Minibinder mutations against a bacterial damage-inducible protein

The binder covers a mostly helical surface of a bacterial damage-inducible protein, where a row of lysines runs beside aromatic and aliphatic side chains and a short stretch of strand.

Target sequence: MLQPVYRKKFTKDYKRMQKRGKNIKKLKTIVSTLVKGKSLDRKFLDHTLKGEYSDCRECHIEPDWLLVYMIKNPHIIFIRTGSHADLFKKI

Starting sequence of the 63-residue minibinder: MDEELDEEFEEFLDNTDNPYLEERFNKYFNLLILGDISDEEYEKLIKPLFEEWKEYRKKEENQ

Structure prediction before any mutation:
């Protein structure tokens, strides 16, 4: 079991996806799996990121719904979630 | 519907400088996202927090 930490921007991203009518249960299921320290199903395309997010991982809740997180034992840090446009449009 | 609550949510996250309220907010959000409480239960917890934060800001403005 990892100790979850939620960045303020992640919490805002969560509300945005909920307001868009996305199936938030999919996000909750993936978050729960990761907090338990378990591997994600291969269909979620979980992989490491590079550049400014070099210590982070990304998975695809849906093809254009991303979850960005980082594991720093004993913590898991949820950084961003949303579409490609949401996450990369600002930087 | 929830638009006023969503505005308070965003304002809190952008402007809060109260670690005590931030810690409480994070606790409630964690319960929600892990499925330990319902959306309705979360709203009952978070609304008093936003009211406390409004009072905190009011006191700071009146110093």
């Amino acid at each position: 079991m990892l100790q979850p930490v939620y960045r303020k921007k992640f919490t805002k991203d969560y509300k945005r996806m909920q307001k868009r009518g996305k199936n938030i249960k999919k996000l909750k299921t993936i978050v729960s799996t990761l907090v338990k320290g378990k591997s994600l199903d291969r269909k979620f395309l979980d992989h490491t990121l590079k550049g400014e997010y070099s210590d982070c991982r990304e998975c695809h809740i849906e093809p254009d719904w991303l979850l960005v997180y980082m594991i720093k034992n004993p913590h898991i840090i949820f950084i961003r979630t949303g579409s490609h446009a949401d996450l990369f449009k600002k930087i | 519907m929830d638009e006023e609550l969503d505005e308070e949510f965003e304002e809190f996250l952008d402007n809060t400088d109260n670690p005590y309220l931030e810690e409480r907010f994070n606790k409630y959000f964690n319960l929600l996202i892990l499925g330990d409480i319902s959306d309705e239960e979360y709203e009952k917890l978070i609304k008093p927090l936003f009211e406390e934060w409004k009072e905190y800001r009011k006191k700071e403005e009146n110093q």

Every structure and binding outcome here is computed from a model, not measured. Each design mutates the incumbent, the best binder so far, and residues belong to the binder unless marked as the target's.

Does Leu32Phe + Leu34His push predicted affinity up or down?

Result: Down. In helix 2, Phe32 keeps leucine's contacts with target Tyr14 and Lys28. His34 gains a hydrogen bond to target Tyr6, but Asn30 loses its own, and Ile33 leaves target Phe10 and Tyr14. The pair may disturb the fit against the aromatic patch.

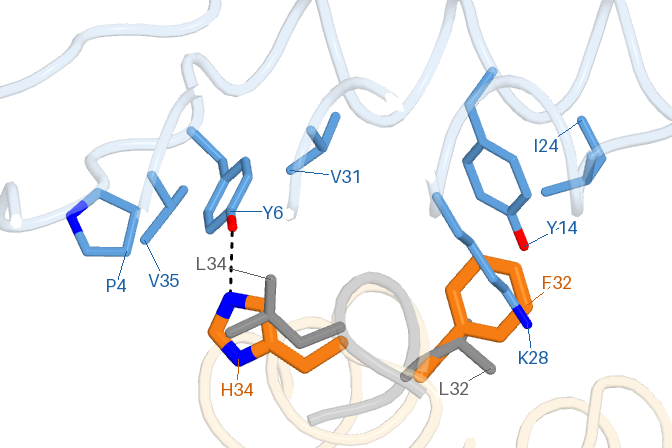
Leu32Phe + Leu34His near target Tyr6, Tyr14 and Lys28, with old side chains gray, new ones orange and target residues blue. These views use one predicted model apiece and draw its polar contacts as dashes; the discussion ignores those that don't recur across predictions.

If we swap in Glu10Tyr, is the binder expected to hold on any differently?

Result: Yes, it holds on better, and Tyr10 is carried forward. Glu10, in helix 1, only grazes target Lys12, whereas tyrosine rests against target Lys12 and Lys15. Its ring probably suits the lysines' long hydrocarbon stems.

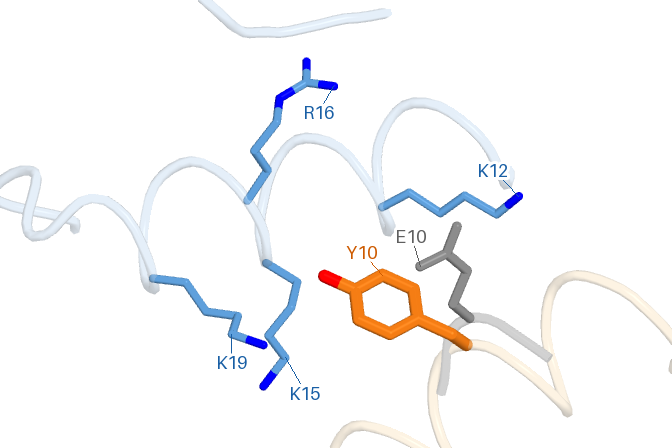
Glu10Tyr beside target Lys12 and Lys15.

Is Phe25Leu a gain, a loss or neutral for predicted binding?

Result: Loss. Phe25, in helix 2, lies against target Thr11, which the smaller leucine apparently cannot reach steadily. Phe9 also loses contact with that threonine.

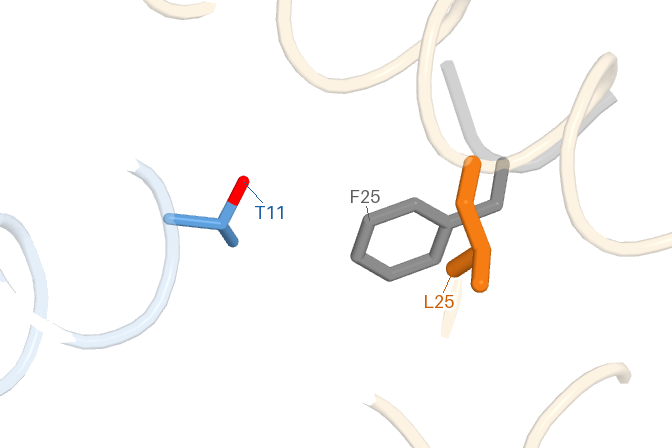
Phe25Leu beside target Thr11.

Would you say Phe25Asn + Leu34Tyr raises or lowers modelled affinity?

Result: It lowers it. Asn25 trades packing against target Thr11 for a hydrogen bond, while Tyr34 meets target Ser32 and Val35 as leucine does. Asp14's salt bridge to target Lys12 disappears. Losing the Phe25 ring is again a plausible cause, though neither mutation is isolated.

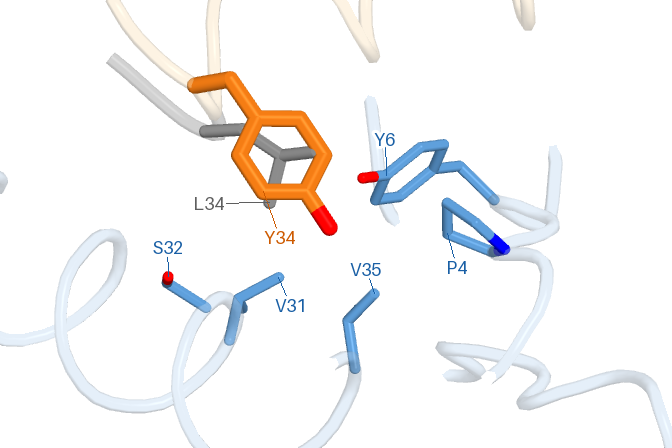
Leu34Tyr near target Ser32 and Val35.

With Glu22Trp swapped in, does the predicted hold change?

Result: Yes, it loosens. Glu22, in helix 2, forms a salt bridge with target Lys8. Tryptophan only leans against that lysine, suggesting that charge is worth more here than a ring.

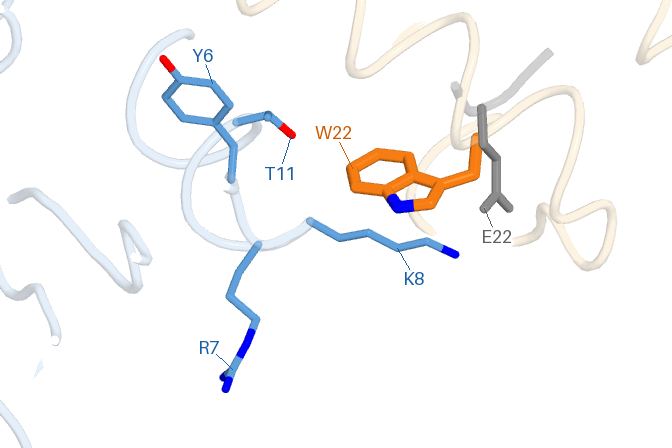
Glu22Trp beside target Lys8.

How would you label Asp6Ser + Asp39Met for computed binding: gain, loss or neutral?

Result: A large loss. Ser6, in helix 1, gives up aspartate's salt bridges to target Lys15 and Lys19. In helix 3, Asp39 only brushes target Gln18 and Lys28, while Met39 settles against target Tyr14. The binder shifts, and Leu13 moves from target Thr11 and Lys12 to Lys8. Removing acids may loosen its anchorage on this positive surface.

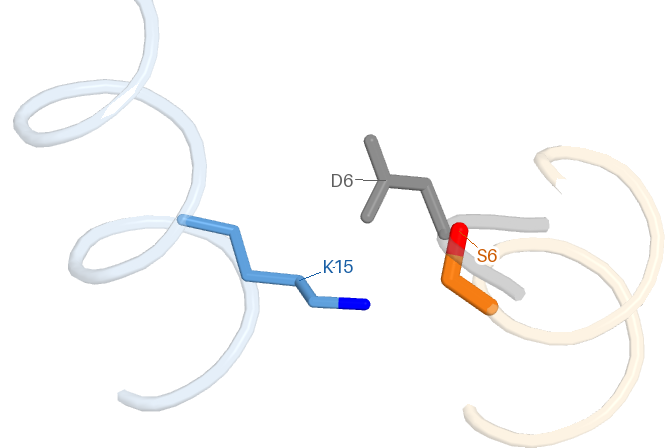
Asp6Ser near target Lys15, with the old binder overlaid on the new pose.

Does Leu13Tyr send expected affinity up or down?

Result: Down. Leu13, in helix 1, sits against target Thr11 and Lys12. Tyrosine meets target Lys8 instead, and Phe9 loses target Thr11 and Lys15, so the ring may be too bulky for leucine's place.

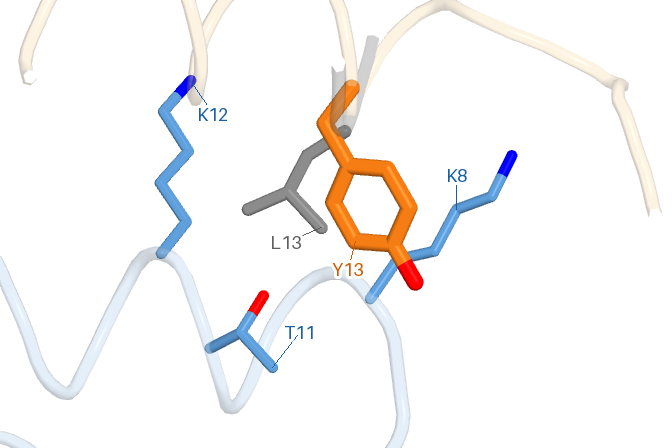
Leu13Tyr among target Lys8, Thr11 and Lys12.

If we substitute Asp6Ala + Glu22Ile, does the modelled binder grip any differently?

Result: Yes, far more weakly. Neither new side chain keeps a stable contact, and the salt bridges to target Lys8, Lys15 and Lys19 vanish. Phe9 and Tyr10 lose packing too, consistent with the acids holding their neighbours in place.

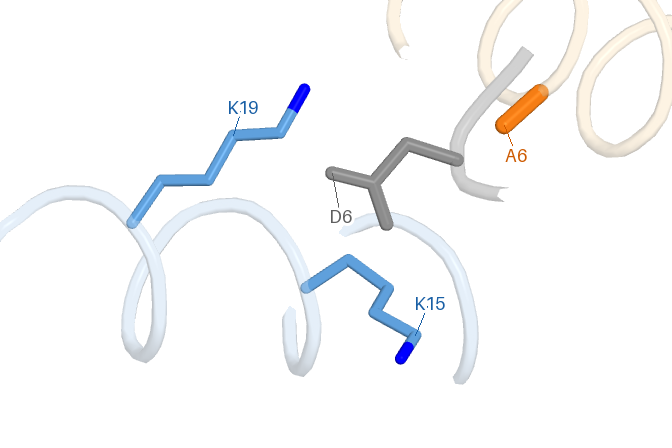
Asp6Ala near target Lys15 and Lys19.

Does Glu22Pro + Asp39Gly count as gain, loss or neutral in predicted binding?

Result: A large loss. Neither replacement engages the target. The bridge to target Lys8 goes, the binder repositions, and Asp6 loses its bridges too. Proline and glycine tend to destabilize helices, which may compound the loss of charge.

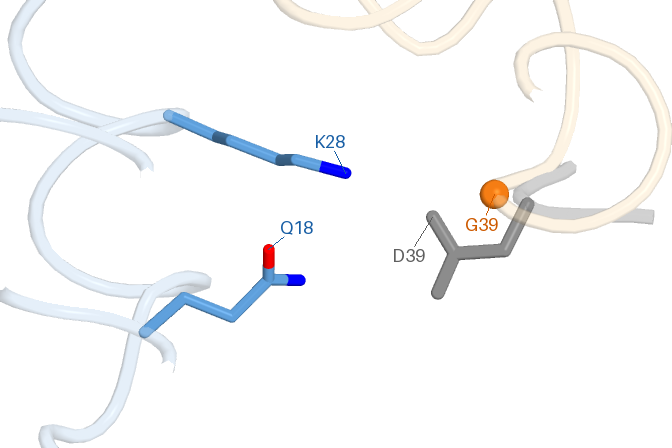
Asp39Gly near target Gln18 and Lys28.

Which way does Phe9Leu + Ile37Val push computed affinity?

Result: Neither direction, it seems, so the incumbent stays. Phe9, in helix 1, lies against target Thr11 and Lys15, while leucine only skims the threonine. Loop position 37 has no lasting contact either way. The Phe9 ring appears dispensable.

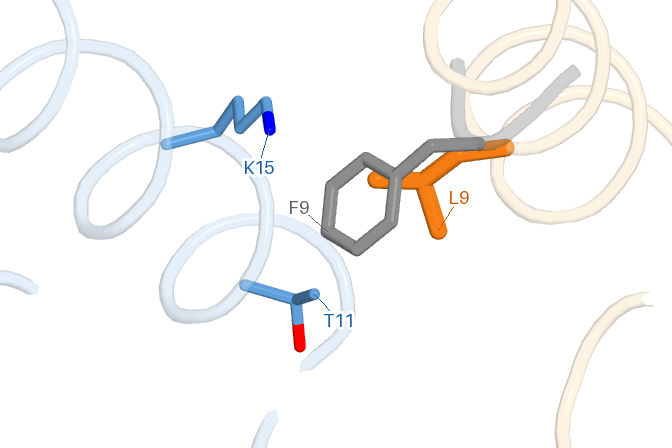
Phe9Leu beside target Thr11 and Lys15.

If we swap in Tyr42Trp, is the predicted hold any different?

Result: Yes, it is firmer, and Trp42 joins the incumbent. Neither side chain at this helix 3 position stays in touch with the target, so the contacts do not explain the gain.

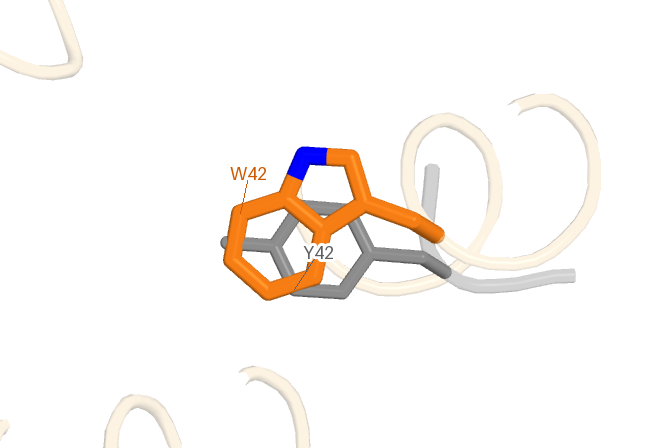
Tyr42Trp, with no target residue near enough to draw.

Would you label Asn30Ser a gain, a loss or neutral for modelled binding?

Result: Neutral, and Asn30 stays. Both side chains touch target Tyr6 from helix 2 and hydrogen-bond to it, so serine seems able to do the same job.

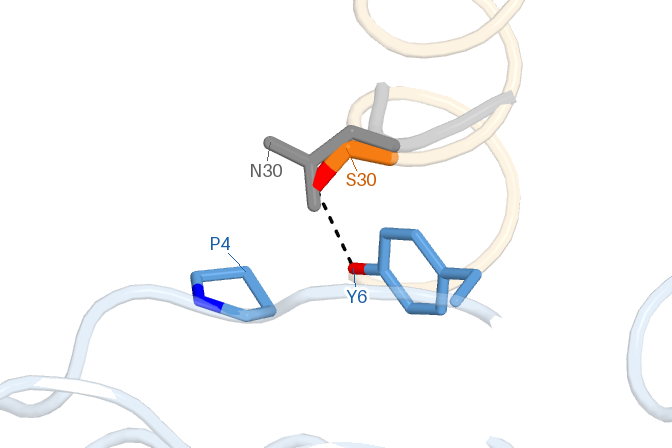
Asn30Ser beside target Pro4 and Tyr6.

Does Ile33Met move predicted affinity up or down?

Result: Neither, it seems, and the incumbent is unchanged. In helix 2, methionine keeps isoleucine's contacts with target Tyr6, Phe10 and Tyr14 and exchanges target Val31 for Leu27, apparently an even hydrophobic trade.

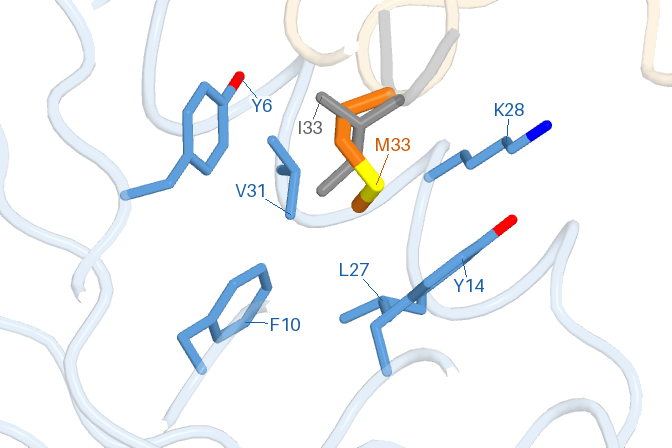
Ile33Met among target Tyr6, Phe10, Tyr14, Leu27 and Val31.

With Thr16Val + Ile33Met, is the binder expected to hold on any differently?

Result: Yes, it holds on better, and both mutations are kept. Met33 makes the same trade as before, while loop position 16 only grazes target Lys8 with either side chain. Since Ile33Met alone is neutral, the gain probably comes from Val16 or the combination, though the contacts do not show why.

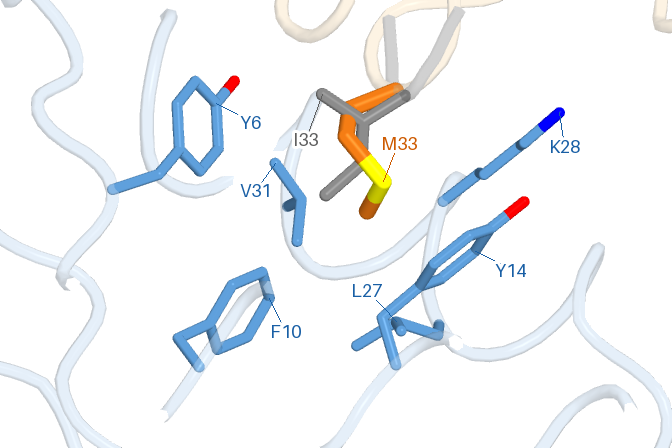
Ile33Met near target Tyr6, Phe10, Tyr14 and Leu27.

Is Asp6Glu + Phe9Leu a gain, a loss or neutral for computed binding?

Result: Gain, and both are carried forward. Glu6 bridges only to target Lys19, giving up Lys15, and Leu9 keeps target Lys15 but not Thr11. Tyr10 and Met33 shed some packing, but Leu13 and the Val16 backbone engage target Lys8, and Asn26 hydrogen-bonds to the backbone of target Pro4. These new contacts may outweigh the losses, though neither mutation can be credited alone.

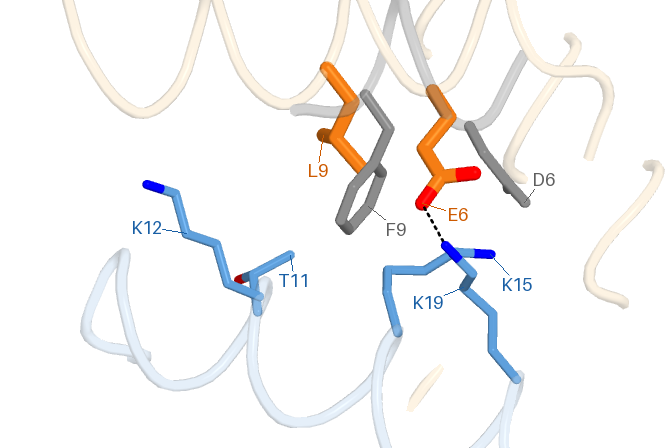
Asp6Glu + Phe9Leu near target Thr11, Lys15 and Lys19.

Does Glu6Asp + Lys59Arg push expected affinity up or down?

Result: Down. Asp6 regains the bridge to target Lys15 alongside that to Lys19, and position 59, in helix 3, has no stable contact either way. The contacts do not account for the loss. Glutamate's longer reach may suit this incumbent, but Arg59 could also be responsible.

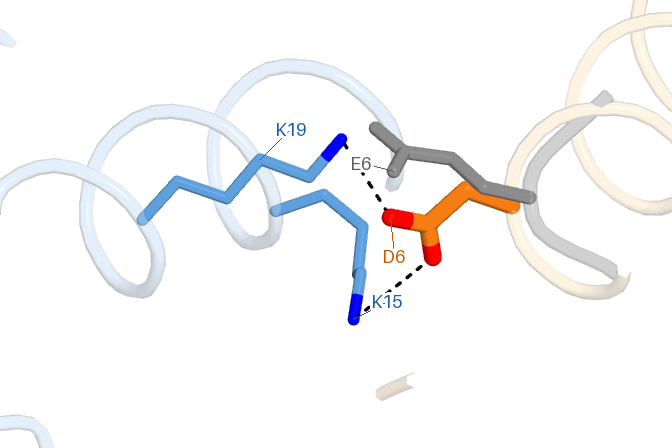
Glu6Asp beside target Lys15 and Lys19.

The best design overall carries Asp6Glu + Phe9Leu + Glu10Tyr + Thr16Val + Ile33Met + Tyr42Trp. It is predicted to bind far better than the start, with a confidently modelled interface.

Final sequence: MDEELEEELYEFLDNVDNPYLEERFNKYFNLLMLGDISDEEWEKLIKPLFEEWKEYRKKEENQ

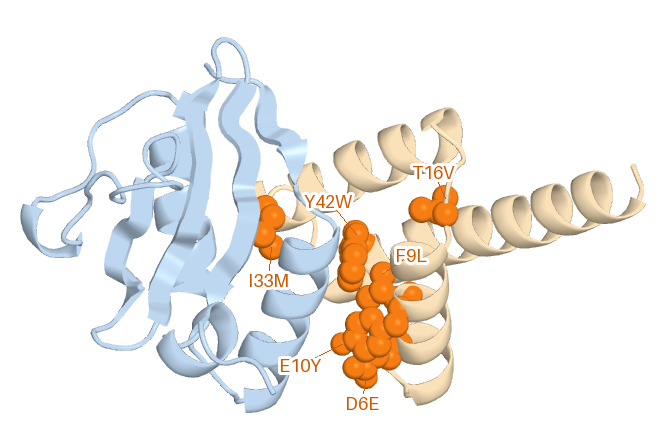
The final complex, with the target pale blue, the binder pale orange and the mutated side chains as orange spheres.

The predictions favor a binder that meets the target's lysines with both charge and packing. In helix 1, Glu6 and Asp14 pair with target Lys19 and Lys12, while Leu9, Tyr10 and Leu13 lie along the lysine stems. In helix 2, the Phe25 ring covers target Thr11, hydrophobic Phe29, Leu32 and Met33 cover the aromatic patch, and polar Asn26 and Asn30 hydrogen-bond to the strand. Trp42, and Val16 together with Met33, are also favored, for less clear reasons.

The predictions disfavor a smaller side chain at 25, a bulky ring at 13, and rings at 32 and 34 together. The largest predicted losses come from removing two of the acids at 6, 22 and 39 at once.